# Reading the Interface Between a Minibinder and a Bacterial Acetyltransferase

An arginine, long and positively charged, stands beside a cluster of small alanines on a helix of our target, a bacterial acetyltransferase. Neighboring strands and loops add leucines and exposed backbone. Which side chains should a binder bring to such a surface?

Target sequence: MSAIPPTPSTLAAAGIRLAAFGPADYDAACALWQRTPGVGLSSADERPAILRYLERNPGLSLTAWRDTDLVGTMLCGHDGRRGLIHHLAVDTRVRRQGLGQALVQTGMAALRACGIEKCHLMVFADNAEGRAFWQASGAHERAELRLYSLAT

Starting minibinder, 90 residues long: GKVKEKPVVEASPPAAIIIILQAWLAGPKEPTRHKLKIKDEQGTEVNLVFEVDENGNIRIVSLKGKGPHAERIKKAVEEHIENIKKKAKQ

Structure prediction before any mutation:
Amino acid sequence: MSAIPPTPSTLAAAGIRLAAFGPADYDAACALWQRTPGVGLSSADERPAILRYLERNPGLSLTAWRDTDLVGTMLCGHDGRRGLIHHLAVDTRVRRQGLGQALVQTGMAALRACGIEKCHLMVFADNAEGRAFWQASGAHERAELRLYSLAT
Amino acid sequence: GKVKEKPVVEASPPAAIIIILQAWLAGPKEPTRHKLKIKDEQGTEVNLVFEVDENGNIRIVSLKGKGPHAERIKKAVEEHIENIKKKAKQ
């Protein structure tokens, strides 16, 4: 069951390493996002926007690699008040190894090191797998809130 | 008894969090000691010494800091390493 936290031998035995998401990773990340169900793409995910996001939030976004293959991402940032996660994506070829939870736990620790004590994420309502993942990761649903978007 | 010593690495607070996990995932073949100088732009400096052994154990050897955010960074490091220890027991 993927709800059990990974062991060090699990990820290491699979040859998975984590690194900071850098500008050179954009093309591989975009390809992973395009093939990952539940990742909503928009103009905010074009190269200039992602590079601006990475510059604004240095050291918070992550990549995961097996050999030269990008097998996971997590965009992570904050506005000085709250954290926000986007595009947590794990390649289906590396499922059941706890990579998603490791990415989230690392991002949470990195946000805490920056002085941020709470992080939000959004998941599509019909994404049952994503909602189950976040619940198992300890996320609390804020059903009392509504998300509104305004075009600028 | 011998411990492989790594040189001091300077890092921002979020970078230090990643480096700790990378060191643990690397799976060293012998006990390896890591030294991080964690610095922010507000004059905070936290010096961390930690070890990872060949069995996946991780421990803090020294964690000392000064500056306005030292206690926050030390706590984040301690909690991160505790979470890694919990994973190692699985």

All structures and outcomes here are computed from a model, so they are plausible but unverified by experiment.

The binder meets the site with two helices. Mutated positions always belong to the binder, and each candidate is compared with the parent sequence, the best design so far.

## Candidate 1

What happens with A to L at position 76, in the second helix?

Prediction: The candidate ranks far lower. Alanine sits against target R112 and A113, whereas the leucine version cannot be placed reliably. The helices probably approach too closely here for a larger side chain.

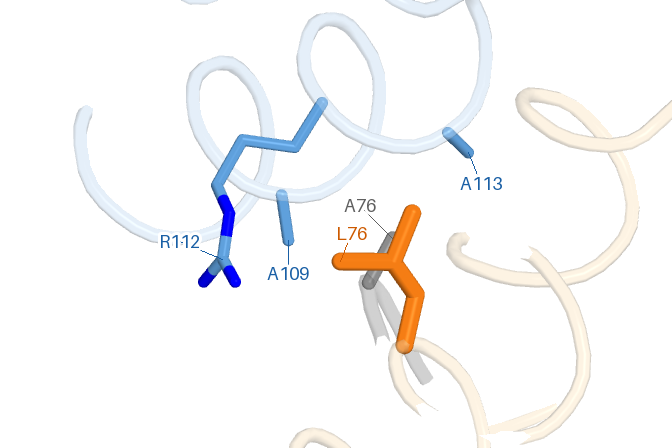
A to L at position 76 beside target A109, R112 and A113, with the old side chain gray, the new one orange and target residues blue. Only one of the repeated predictions is pictured each time, with dashes for its possible hydrogen bonds; the description keeps to bonds found in a majority of the models.

## Candidate 2

How does Q to Y at position 22, in the first helix, fare?

Prediction: It comes out behind. Glutamine touches target L18 and hydrogen bonds to its backbone. Tyrosine leaves the binding arrangement uncertain, perhaps because its bulky ring cannot stand in for the amide.

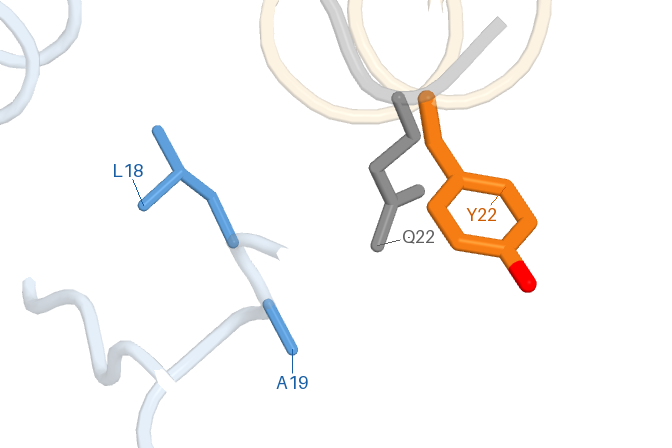
Q to Y at position 22, with target L18 and A19.

## Candidate 3

What does I to E at position 17, also in the first helix, do?

Prediction: Predicted affinity falls. Isoleucine covers target A109, A110 and A113, and no dependable complex emerges with glutamate. A likely reason is that alanine methyl groups offer nothing to compensate a buried charge.

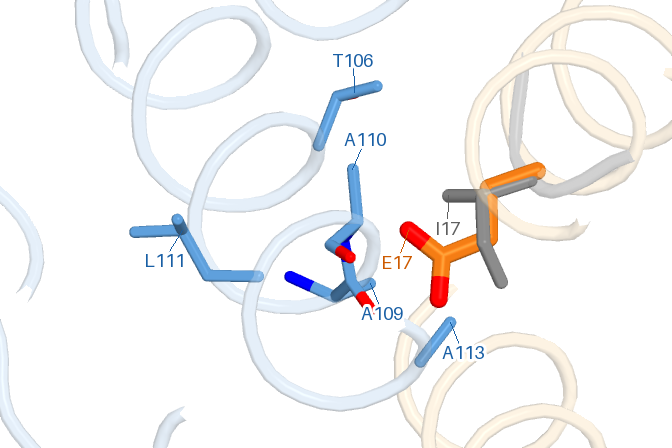
I to E at position 17, overlaid on the parent's pose near target A109, A110 and A113.

## Candidate 4

Suppose I to W at position 17 comes with A to S at position 88?

Prediction: The pair is predicted to be strongly deleterious. In the parent sequence, binder I17 rests on the alanine patch, while A88 only grazes target P8. The candidate has no convincing placement. Tryptophan may be too large for the patch, though the mutations are not tested separately.

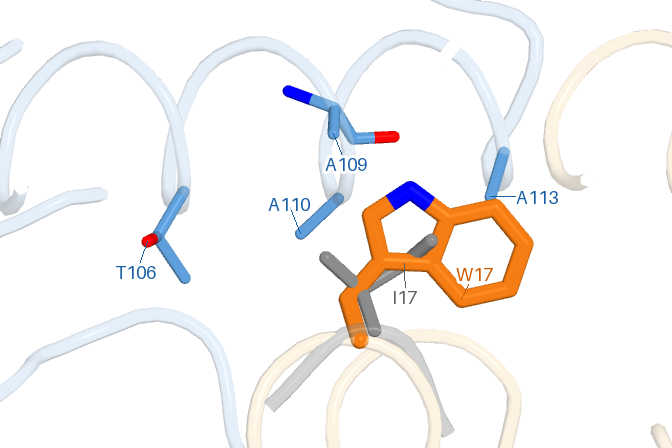
I to W at position 17, with target T106, A109, A110 and A113.

## Candidate 5

What about I to D at position 18 together with R to Y at position 72?

Prediction: The combination ranks lower. Binder I18 normally lies against target A20 and L62. Binder R72 hydrogen bonds to the backbone of target A113 and touches C114 and G115. The new contacts are too uncertain to read, so the cost could come from charge on a nonpolar surface, loss of the arginine, or both.

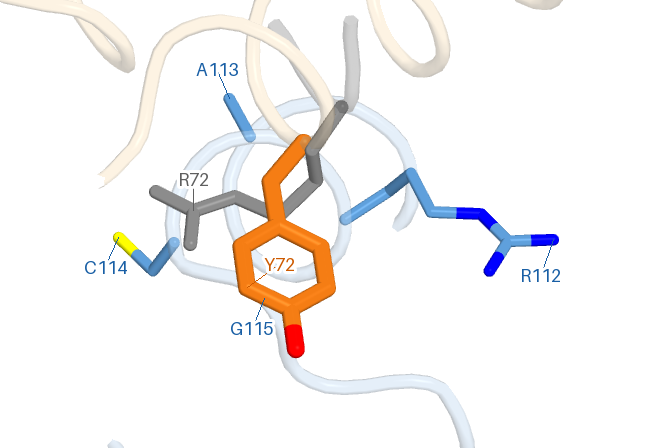
R to Y at position 72, with target R112, A113, C114 and G115.

## Candidate 6

How does the interface respond to P to L at position 14?

Prediction: The modelled interface deteriorates sharply. Proline, near the start of the first helix, nestles against target G59, L60 and C114. With leucine, the model cannot settle on a pose. The compact ring may fit this corner, help shape the start of the helix, or both.

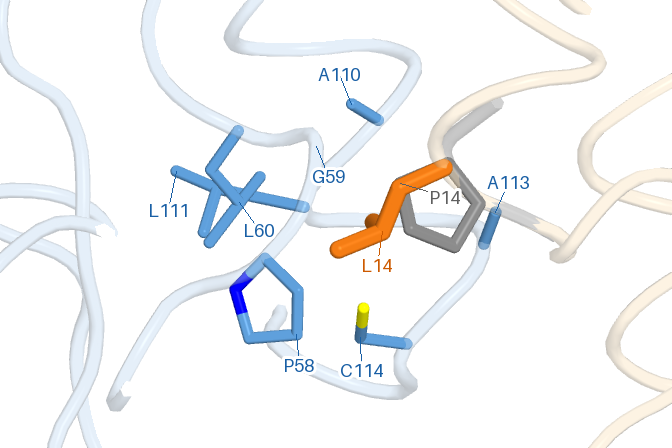
P to L at position 14, with target residues including G59, L60 and C114.

## Candidate 7

What follows from I to Q at position 18 plus R to I at position 72?

Prediction: Together they are predicted to be neutral, and the parent sequence stays. Glutamine keeps isoleucine's contacts with target A20 and L62 and adds hydrogen bonds to the backbone of A20 and G59. Binder I72 loses arginine's hydrogen bond and merely brushes target R112, A113 and G115. The bond from binder K87 to target Q105 also disappears. Gains and losses may cancel.

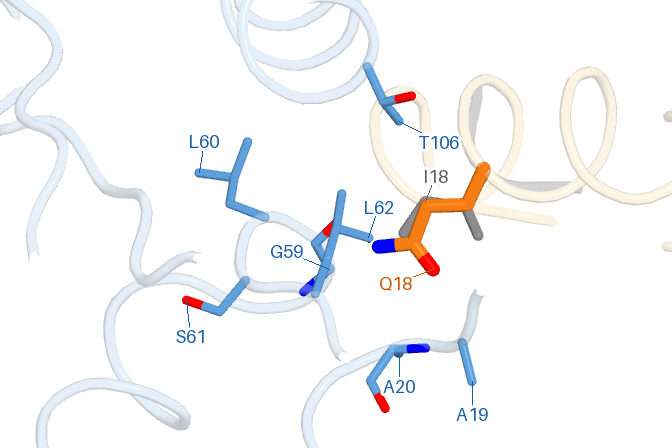
I to Q at position 18, with target residues including A20, G59 and L62.

## Candidate 8

And I to Y at position 18, on its own?

Prediction: Tyrosine comes out behind. Isoleucine's fit against target A20 and L62 gives way to an uncertain pose. Since glutamine is accommodated here, at least alongside another mutation, the rigid ring's bulk seems a likelier problem than polarity.

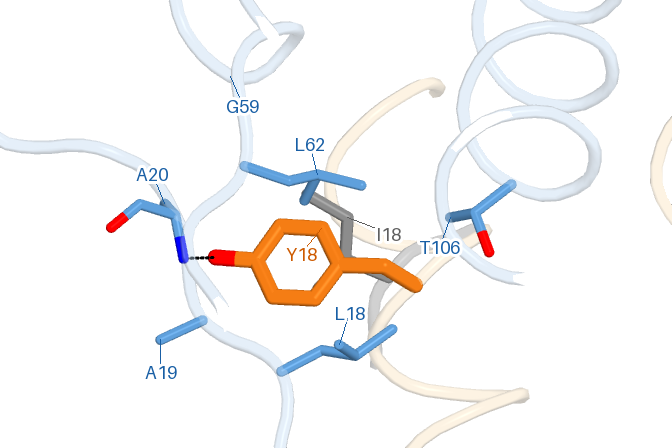
I to Y at position 18, with target residues including L18, A20 and L62.

## Candidate 9

What if I to W at position 17 is paired with R to Y at position 72?

Prediction: Predicted affinity falls steeply. The mutations replace both the isoleucine on the alanine patch and the arginine bonded to target A113, and no trustworthy complex results. Both candidates containing this tryptophan fare very poorly, which casts suspicion on it without isolating it.

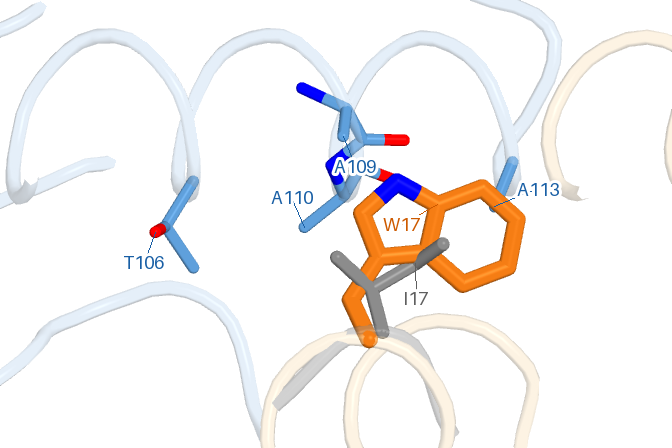
I to W at position 17, overlaid on the parent's pose near target T106, A109, A110 and A113.

## Candidate 10

Does Q to M at position 90, the binder's last residue, shift the ranking?

Prediction: The ranking is essentially unchanged, and the mutation is not kept. Glutamine only skims target I4, P5 and T7, and methionine makes no lasting contact. This chain end probably contributes little.

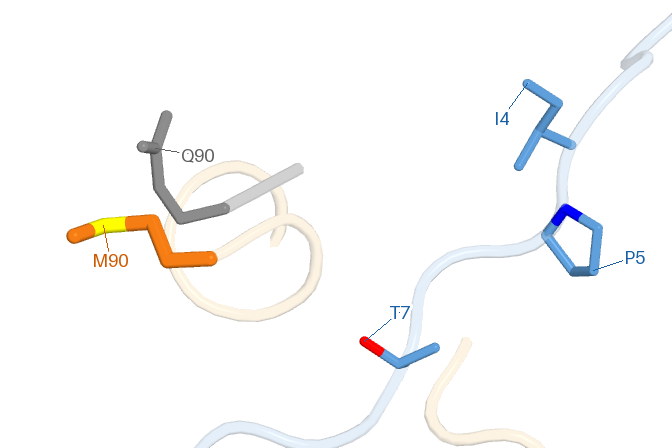
Q to M at position 90, with target I4, P5 and T7.

## Candidate 11

What should we expect from Q to F at position 22?

Prediction: The mutation is predicted to be deleterious. Phenylalanine's side chain cannot reproduce glutamine's hydrogen bond to the backbone of target L18, and the binder's placement becomes doubtful. With the tyrosine result, this suggests that aromatic rings suit this strand poorly.

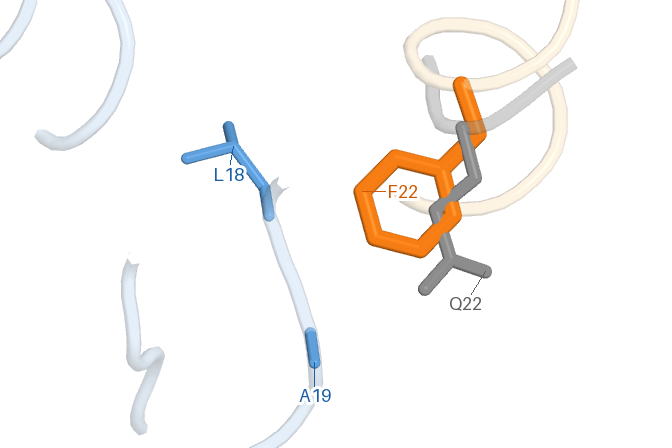
Q to F at position 22, with target L18 and A19.

## Candidate 12

Where does I to F at position 17 land?

Prediction: It ranks far higher and becomes the parent sequence. Phenylalanine covers the same target residues as isoleucine: A109, A110 and A113. Elsewhere, binder I18 gains contact with target A19, Q22 with target R17, and R72 with target A113. Binder P13, P14 and L21 lose contact with target A113, C114 and T106, respectively.

These exchanges alone do not explain so large a gain. Plausibly, the flat ring fills the space over the alanines more completely than isoleucine, without tryptophan's bulk or glutamate's charge.

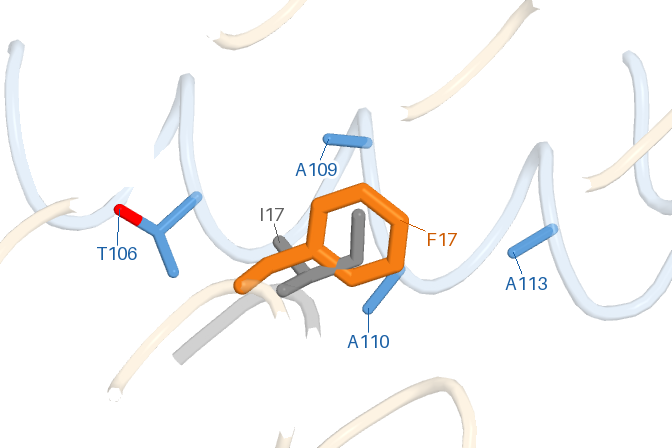
I to F at position 17, with target T106, A109, A110 and A113.

## Candidate 13

With binder F17 in place, what does Q to N at position 22 do?

Prediction: Predicted affinity rises sharply, and the mutation is carried forward. Asparagine keeps the hydrogen bond to the backbone of target L18 and the contact with R17, and now also rests against L18. Binder P14 gains contact with target A110. An amide shorter by one methylene may make the same bond with less flexibility and a closer fit, the opposite of what the large rings offer.

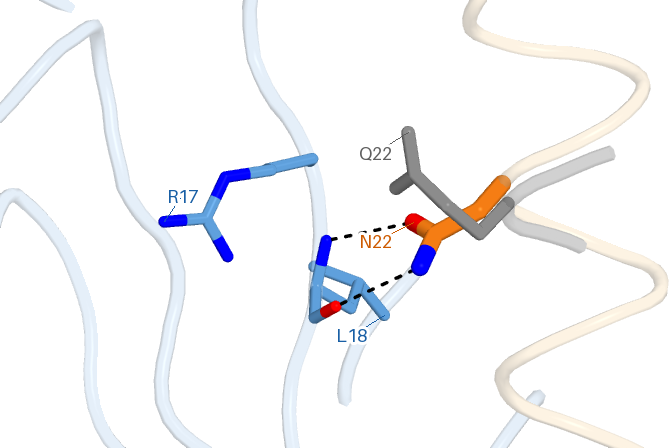
Q to N at position 22, with target R17 and L18.

## Candidate 14

How do L to M at position 21 and K to M at position 87 fare together?

Prediction: The modelled interface improves, and both mutations join the parent sequence. Binder M21 keeps leucine's contact with target L18 and extends to A102 and Q105. Binder M87 settles against target Q101, A102 and Q105, which lysine only grazes in the parent.

Binder L25 also reaches target L18, and N83 hydrogen bonds to target Q105. Binder E79 loses its packing against target R112, and a backbone hydrogen bond between binder H80 and target Q105 is lost. Flexible methionines may mold well to this surface, but neither can take the credit alone.

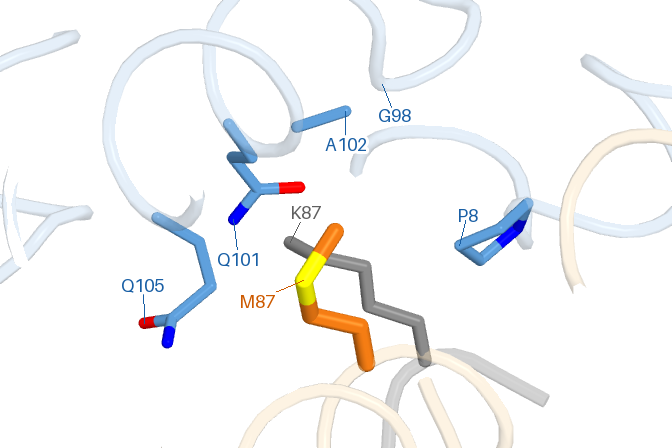
K to M at position 87, with target residues including Q101, A102 and Q105.

## Candidate 15

What is the effect of E to F at position 79, in the second helix?

Prediction: The candidate comes out about level, so glutamate stays. Its salt bridge with target R112 is exchanged for ring contacts with M108, A109 and R112. The added packing may roughly repay the lost charge pair.

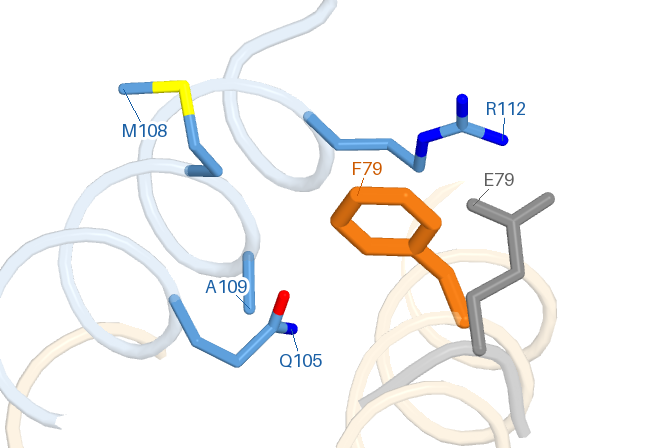
E to F at position 79, with target Q105, M108, A109 and R112.

## Candidate 16

What happens one helical turn along, with N to T at position 83?

Prediction: The mutation is predicted to be neutral and is not kept. Threonine still touches target Q105 but lacks asparagine's hydrogen bond to it. That bond probably adds little, as is common where water competes for polar groups.

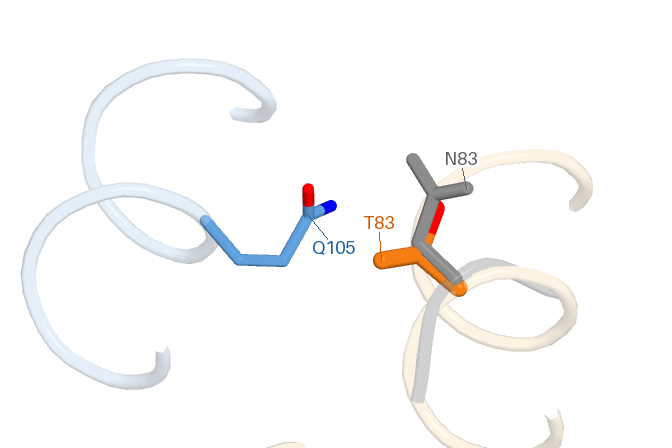
N to T at position 83, with target Q105.

## What does this target want from a binder?

The best design is candidate 14, which ranks far higher than the start and has a confidently predicted interface. It carries I to F at position 17, L to M at position 21, Q to N at position 22 and K to M at position 87.

Final sequence: GKVKEKPVVEASPPAAFIIIMNAWLAGPKEPTRHKLKIKDEQGTEVNLVFEVDENGNIRIVSLKGKGPHAERIKKAVEEHIENIKKMAKQ

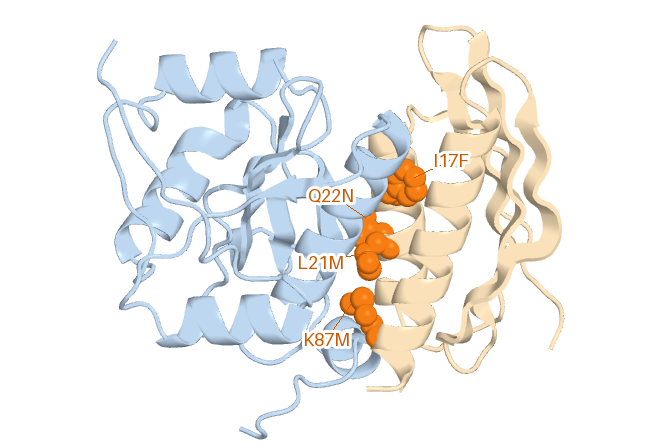
The whole final complex, with the target pale blue, the binder pale orange and side chains that differ from the start as orange spheres.

On the binder's first helix, the predictions favor phenylalanine at position 17 over the target's alanine patch and a short amide at 22 bonded to the backbone of target L18. Around these, they favor proline at 14 against target G59 and L60, and a medium-sized, uncharged side chain at 18 against target A20 and L62.

On the second helix, they favor a small residue at 76. Methionine at 87, paired with methionine at 21, suits the surface around target A102 and Q105. Arginine at 72 supplies a bond to the target backbone, though its worth is never isolated. Positions 79 and 83, like terminal position 90, tolerate the alternatives tried.

The predictions argue against leucine at 14 or 76, glutamate at 17, tyrosine at 18 and aromatic rings at 22. Tryptophan at 17, aspartate at 18 and tyrosine at 72 are also suspect, on the evidence of paired mutations only. Overall, they favor nonpolar side chains closely matched in size to the surface, with a compact polar group where the target exposes its strand backbone.